Client: My target is the bacterial heat shock protein HspQ: MTAATRFSVGELVHHRKFGYRGVIVGVDPVFAGSDEWYEAVARSRPPRDQPWYHVLVDGDTHSTYVAERHLEADTSGVQIEHPDLGRYFDRFVNGRYGRGTGSRIH

My starting nanobody is: QVQLVESGGGMVQPGGSLRLSCAASGFTYEGDMESWVRRAPGKGPEWVSDIIVEDGKAYYADSVKGRFTISRDNAKNTLYLQMNSLKPEDTALYYCVKTFLPNDIIYLSWGQGTQVTVSS

The predicted pose of the binder on its target:
């Protein structure tokens, strides 16, 4: 049984603690990395049995991999800037990024 | 700003070998971990191999263990993946990923990917 996810691809979010904005480009219902990866990189030890997201960071060239508990919906309706946006989306409608044919991008 | 560029992909017969390279250019951070991630047609990403930059300790997905070897050339800041005994199921777009942790945030830089096709 997969955990329910709060966010889907194309949604704007912001990080609760660090305040950065971004757009969801990938959704894992549970942490999808290896044990070794988690031990090396997940220093705050977020729950592995909850959803984790790939996020393109507004104003940056990087993405983040982040546990659901760290994210909130961003309702500003303001587009983000990221060089990889066009790899995932071709439109922005009603505060949400999308692709015209509904193609999966992650 | 870091740009990662993969190379070394191509077409190869089952049982063959390829060596992938990933070069970083521009303003590069010292990463904490570097990885190869592949995406087969119609499937989600699979983390194939990781290497910890500090000590060179490597990890492999079960699907490639014994066949693939990850390594770095620290002088060139270049990541490699030696792929031996290739199988059709290894066909995928292979991405170089650099992970760094300036704080509690897990930052990733992704390359554009290099295509590997294994078919007779």
């Amino acid at each position: 049984m997969t955990a329910a996810t709060r966010f889907s691809v194309g949604e704007l979010v912001h990080h609760r603690k660090f305040g950065y904005r971004g757009v969801i480009v990938g959704v894992d219902p549970v942490f999808a990395g290896s044990d070794e990866w988690y031990e090396a990189v997940a220093r705050s030890r977020p729950p592995r049995d909850q959803p984790w997201y790939h996020v393109l960071v507004d104003g940056d060239t990087h993405s983040t991999y982040v546990a659901e508990r760290h994210l909130e919906a961003d309702t500003s309706g303001v587009q983000i800037e990221h060089p990889d946006l066009g790899r995932y989306f071709d439109r922005f409608v009603n505060g949400r990024y999308g692709r015209g044919t509904g193609s999966r991008i992650h | 700003q870091v740009q990662l560029v993969e190379s070394g992909g191509g077409m190869v017969q089952p049982g063959g070998s390829l060596r992938l390279s990933c070069a970083a250019s521009g303003f590069t951070y010292e990463g904490d971990m570097e990885s190869w991630v592949r995406r087969a047609p119609g499937k989600g990403p699979e983390w194939v191999s990781d290497i910890i930059v500090e000590d060179g300790k490597a990890y492999y997905a079960d699907s490639v263990k014994g066949r693939f070897t990850i390594s770095r050339d620290n002088a060139k800041n270049t990541l490699y993946l030696q792929m031996n005994s290739l199988k059709p199921e290894d066909t995928a777009l292979y991405y170089c990923v650099k992970t760094f942790l300036p704080n509690d945030i897990i930052y990733l830089s992704w390359g554009q990917g290099t295509q590997v096709t294994v078919s007779s």

Where do they meet?

Consultant: Mostly along the binder's CDR3, which covers target F18, Y20, W37 and V41 and forms backbone hydrogen bonds with the target strand at S63 and Y65. Binder Y29, F100 and Y107 gather around target H62. Numbering is sequential along each chain, with no antibody scheme. All structures and binding outcomes here are computed predictions, not assay results.

Client: Binder I52, in CDR2, has no steady target contact. How would you describe the impact of I52->F on binding?

Consultant: Positive, most likely. F52 rests against target A40, so the larger ring probably reaches a small hydrophobic surface that isoleucine misses. This candidate becomes the current lead.

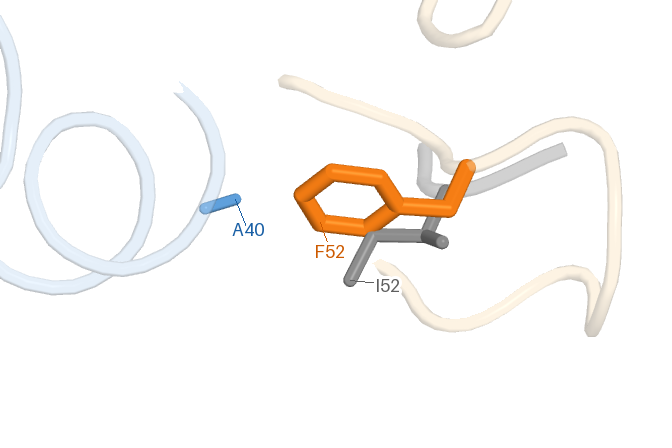
I52->F beside target A40, with the old side chain gray, the new one orange and target residues blue. Only one of the repeated predictions is pictured each time, with dashes for its possible hydrogen bonds; the text follows the consensus of the predictions, so the two can differ.

Client: In the current lead, CDR3's D104 lies against target F18. What is the net effect of D104->T?

Consultant: A large predicted loss in binding, with no reliable placement on the target. Aspartate forms a salt bridge with target K17 in the starting design, so its charge may matter, although that bridge is not evident in the current lead.

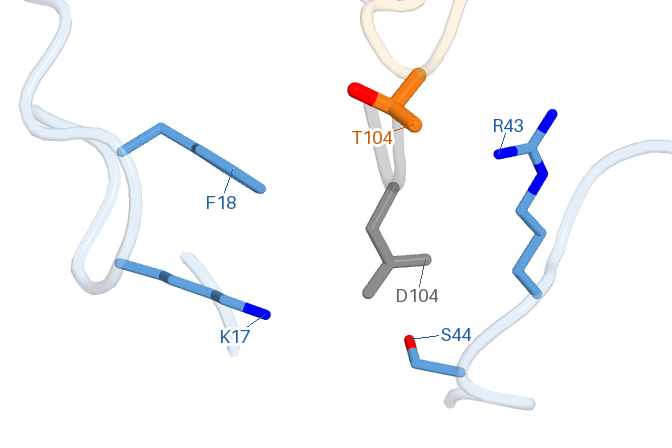
D104->T laid onto the earlier design's pose, near target K17, F18 and R43.

Client: Binder N103 also touches target F18. Would you keep or drop N103->L with D104->L?

Consultant: Drop it; predicted binding suffers, and the bound position is uncertain. Leucines might seem good company for an aromatic ring, but this stretch of loop may need polar side chains facing water.

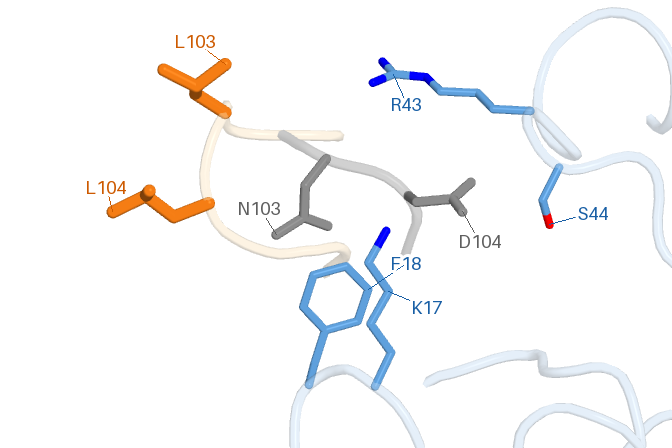
N103->L and D104->L laid onto the earlier design's pose, near target K17 and F18.

Client: Binder I106 contacts target W37 and V41, and its backbone bonds to target Y65. What happens with I106->R plus D104->S, beside target F18?

Consultant: Binding probably deteriorates sharply, and no convincing complex emerges. Arginine may put charge into a hydrophobic patch, though losing D104 could also account for the damage.

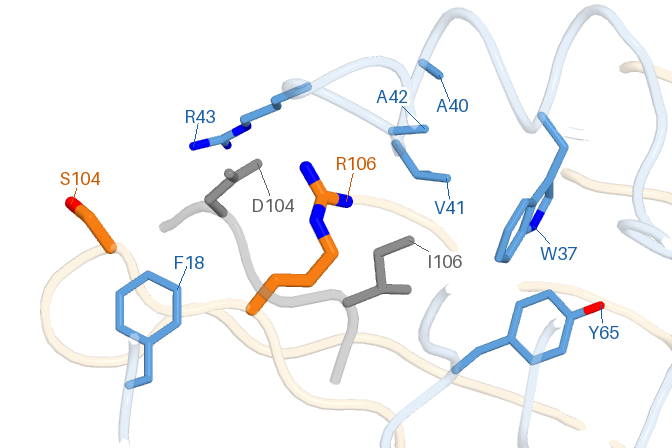
I106->R and D104->S laid onto the earlier design's pose, near target F18, W37, V41 and Y65.

Client: Binder L108 pairs its backbone with target S63 and leans on target Y65. What is the impact of L108->H together with I106->L, at target W37 and V41?

Consultant: Strongly negative, most likely. The new contacts are unresolved. Leucine changes the branching at 106 and histidine adds polarity at 108, so either could disturb the fit along the target strand.

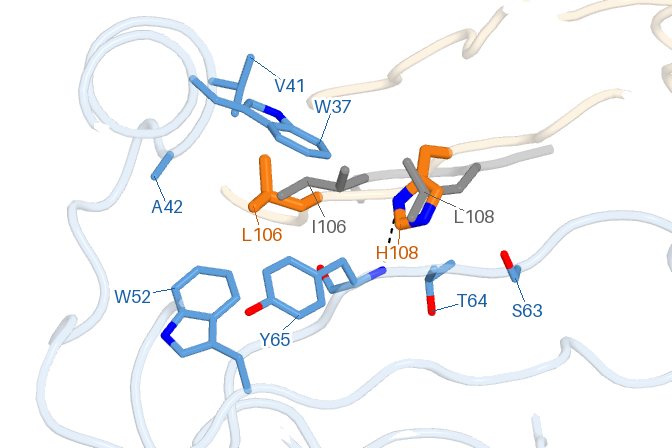
I106->L and L108->H near target W37, V41, S63 and Y65.

Client: What is the net effect of N103->Q and L108->T, whose original side chains meet target F18 and Y65, respectively?

Consultant: A net loss in predicted binding, without a dependable pose. The shorter threonine may cover target Y65 less well, but I cannot separate that from the glutamine's effect.

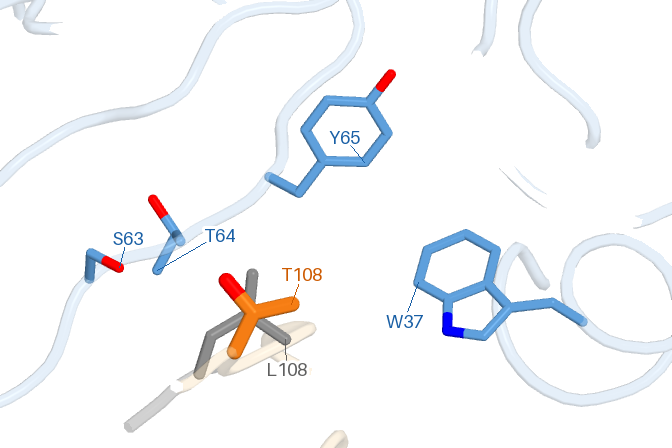
L108->T near target W37, S63, T64 and Y65.

Client: CDR2's Y59 touches target E36, and CDR3's Y107 lies across target H62 and T64. Would you keep Y59->W with Y107->L?

Consultant: Drop it; binding is expected to weaken. With the placement uncertain, I can only suggest that leucine lacks a useful flat face against target H62, or that tryptophan is too bulky at 59.

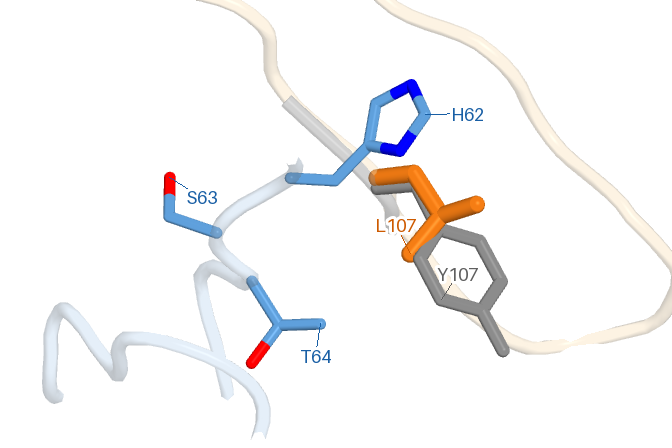
Y107->L near target H62, S63 and T64.

Client: Binder M33, in CDR1, and I106 both contact target W37 and V41. What happens with M33->Y and I106->V?

Consultant: Binding probably deteriorates, and the candidate has no trustworthy pose. A rigid ring replaces flexible methionine while its partner shrinks, which may spoil their shared fit on the target helix.

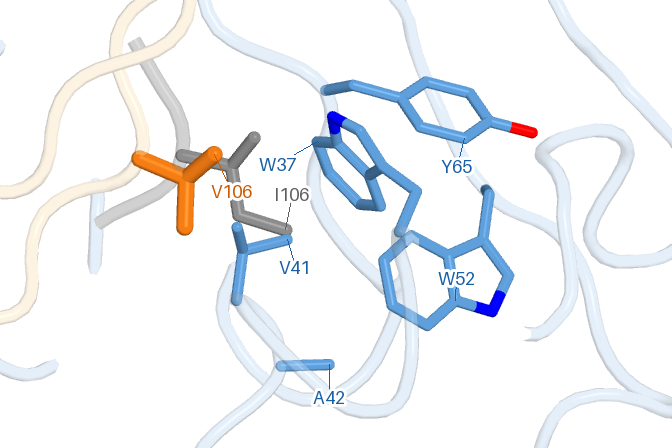
I106->V near target W37, V41 and Y65.

Client: Binder I105 nestles among target F18, Y20 and T64. How would you rate I105->L combined with L108->S, at target S63 and Y65?

Consultant: Very negative for binding, most likely. No clear arrangement is predicted. Serine removes most of a hydrophobic side chain, and the reshaped residue at 105 may compound that loss.

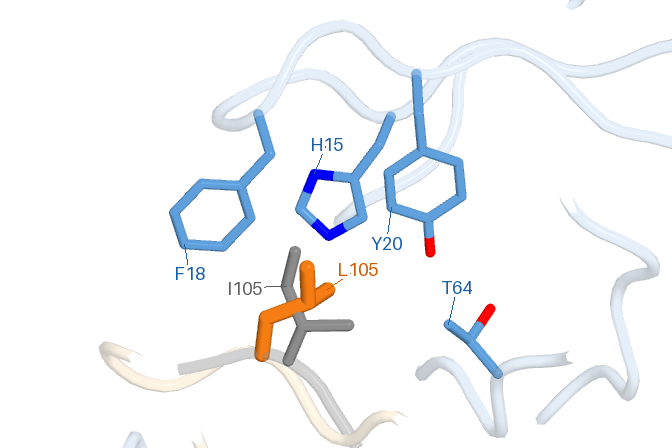
I105->L near target H15, F18, Y20 and T64.

Client: Suppose I105->L comes instead with Y59->E, changing the tyrosine against target E36. What is the net effect?

Consultant: A net loss in modelled binding. Binder E59 hydrogen-bonds to target S34 but sits against the like-charged E36. Binder L105 keeps target F18 and Y20 and loses T64. Elsewhere, binder I106 gains target W52, while binder D50 leaves target W37. Charge repulsion and a poorer fit at 105 are both plausible causes.

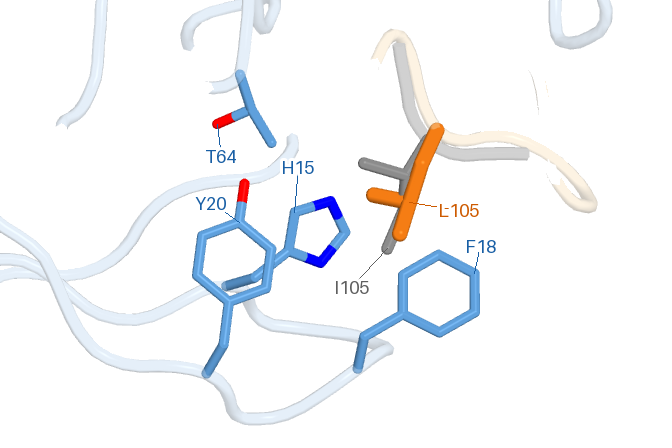
I105->L in this candidate, with target F18, Y20 and T64.

Client: CDR3's P102 has no steady partner, while I106 has its contacts with target W37 and V41 and its backbone bond to Y65. Would you keep P102->R with I106->P?

Consultant: Keep it; predicted binding improves greatly, making this the current lead. R102 forms a salt bridge with target D60. P106 still meets target W37 and V41, although the bond to Y65 goes, consistent with proline lacking a backbone NH. Binder W47 and D50 now engage target S34, and binder T99 hydrogen-bonds to target W37. Binder D50, N103 and I105 give up packing with target W37, F18 and T64, respectively.

The charge pair may anchor the loop while the relocated proline stiffens it in a useful shape, but neither mutation can take the credit alone.

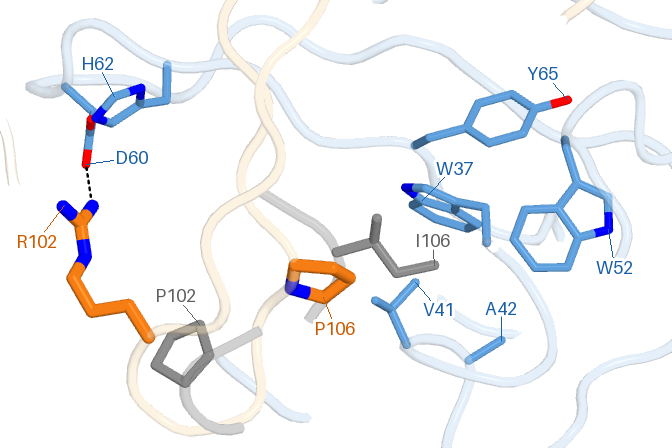
P102->R and I106->P with target W37, V41, D60 and Y65.

Client: Neither E30 nor D32, in CDR1, steadily touches the target. What happens with E30->S and D32->I?

Consultant: Binding probably improves, and both mutations join the current lead. S30 has no steady partner, and I32 only grazes target V41. Binder L101, P106 and W110 even lose contact with target V41, W37 and H54, respectively, so the contacts do not explain the gain. Shedding negative charge near a site with several acidic residues might help.

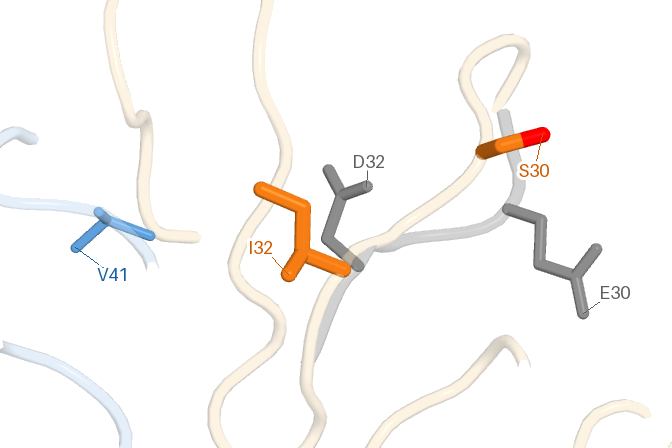
E30->S and D32->I with target V41.

Client: Binder T99 touches and hydrogen-bonds to target W37, and binder F100 rests on target H62. What is the impact of T99->P with F100->Y?

Consultant: Severely negative, most likely, with no credible bound arrangement. Proline removes threonine's hydroxyl and constrains the base of CDR3, which may undo the interaction with target W37. The added hydroxyl at 100 could also interfere.

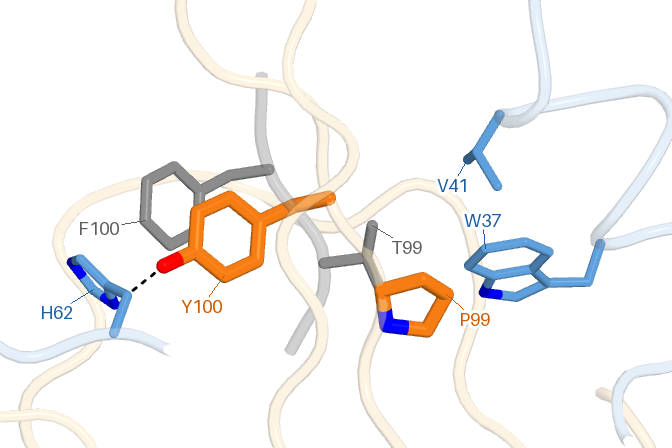
T99->P and F100->Y near target W37, V41 and H62.

Client: CDR1's F27 just brushes target H62, while CDR3's S109 hydrogen-bonds to it. What is the net effect of F27->W with S109->P?

Consultant: A large loss in computed binding, and the binder cannot be placed reliably. Proline cannot offer serine's hydrogen-bonding groups and may distort the neighboring strand pairing. The larger ring at 27 might also crowd CDR1.

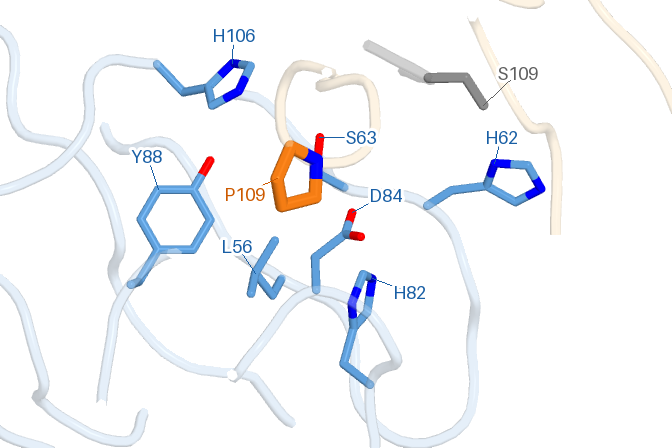
S109->P laid onto the earlier design's pose, near target L56, H62 and S63.

Client: Binder Y107 now contacts target V57, H62 and T64, while binder L108 bonds through its backbone to target S63 and touches T64. Keep or drop Y107->P with L108->I?

Consultant: Drop it; predicted binding suffers badly, and the new contacts are unclear. Losing the aromatic ring and putting proline beside the paired backbone probably undermines this segment, though isoleucine may contribute.

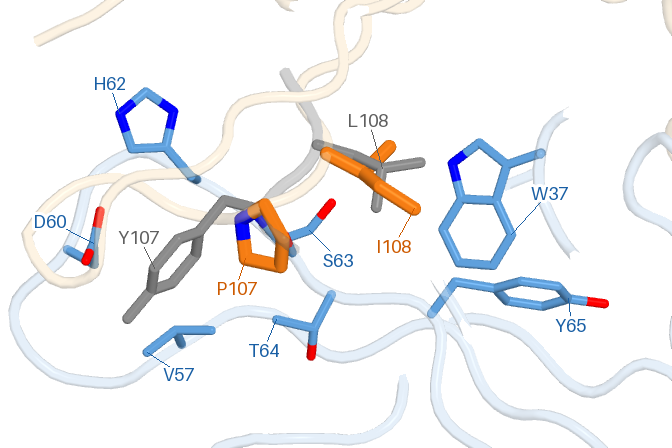
Y107->P and L108->I laid onto the earlier design's pose, near target V57, H62, S63 and T64.

Client: CDR2's D50 hydrogen-bonds to target S34 but lies near the similarly charged E36. Binder I105 touches target F18 and Y20. What happens with D50->K and I105->V?

Consultant: Binding probably deteriorates a great deal. K50 merely skims target A32, G33 and S34, with no salt bridge to E36. V105 keeps target F18 but loses Y20. Binder M33 also parts from target E36, and binder W47 from target G33 and S34. Lysine may be too long to fit despite its attractive charge, and valine too short to span both rings.

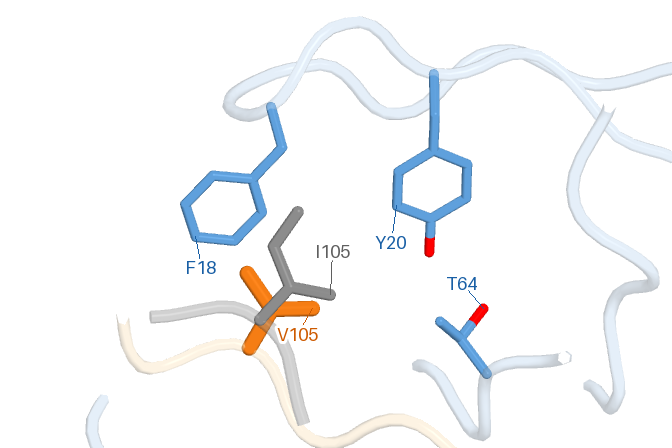
I105->V near target F18, Y20 and T64.

Client: Starting from those same contacts, how would you describe the impact of D50->Y with I105->W?

Consultant: Strongly negative, most likely. Y50 meets target S34 and hydrogen-bonds to E36. W105 reaches target H15, F18, V66 and H70 and hydrogen-bonds to T64, but loses Y20. Binder L101 and P106 regain target V41 and W37, respectively. However, binder M33 loses target E36, binder W47 loses target W37, and binder L108 loses a hydrogen bond to target S63. The bulky rings may win local contacts by displacing more useful ones.

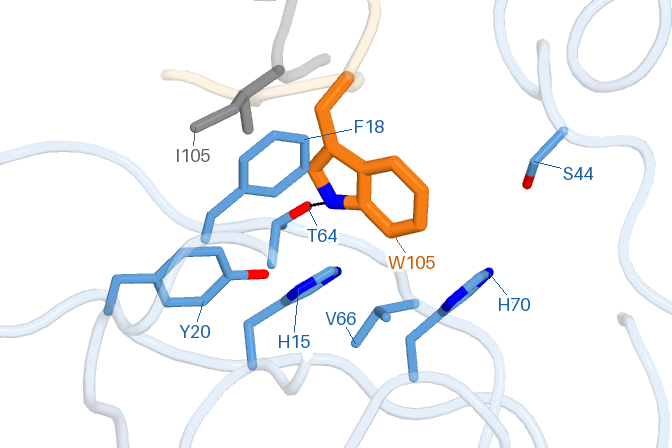
I105->W among target H15, F18, Y20, T64, V66 and H70.

Client: Which design is best overall?

Consultant: The one carrying E30->S, D32->I, I52->F, P102->R and I106->P. It is predicted to bind far better than the starting nanobody, with a confidently modelled interface.

Its sequence is: QVQLVESGGGMVQPGGSLRLSCAASGFTYSGIMESWVRRAPGKGPEWVSDIFVEDGKAYYADSVKGRFTISRDNAKNTLYLQMNSLKPEDTALYYCVKTFLRNDIPYLSWGQGTQVTVSS

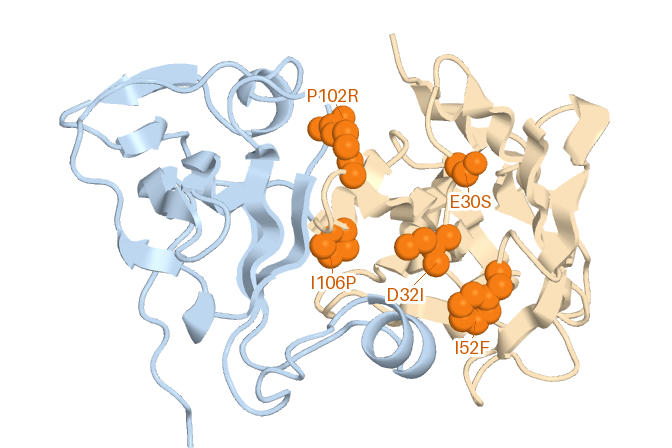
The final complex, with the target pale blue, the binder pale orange and side chains that differ from the start as orange spheres.

Client: So what does HspQ want from a binder?

Consultant: The predictions favor a CDR3 that pairs with target S63 through the backbone of L108 and surrounds target H62 with aromatic F100 and Y107 and polar S109. They favor isoleucine at 105 against target F18 and Y20, and threonine at 99 bonding to target W37. Arginine at 102, facing target D60, and proline at 106, on target V41, are favored as a pair.

Outside CDR3, they favor an aromatic ring at 52 reaching target A40 and, tentatively, uncharged residues at 30 and 32. Binder M33, W47, D50 and Y59 hold the region around target S34, E36 and W37.

They argue against replacing binder D104, putting proline at 99, 107 or 109, making 108 polar, or reshaping 50 and 105. Apart from D104, those warnings rest on paired mutations, so individual blame is uncertain.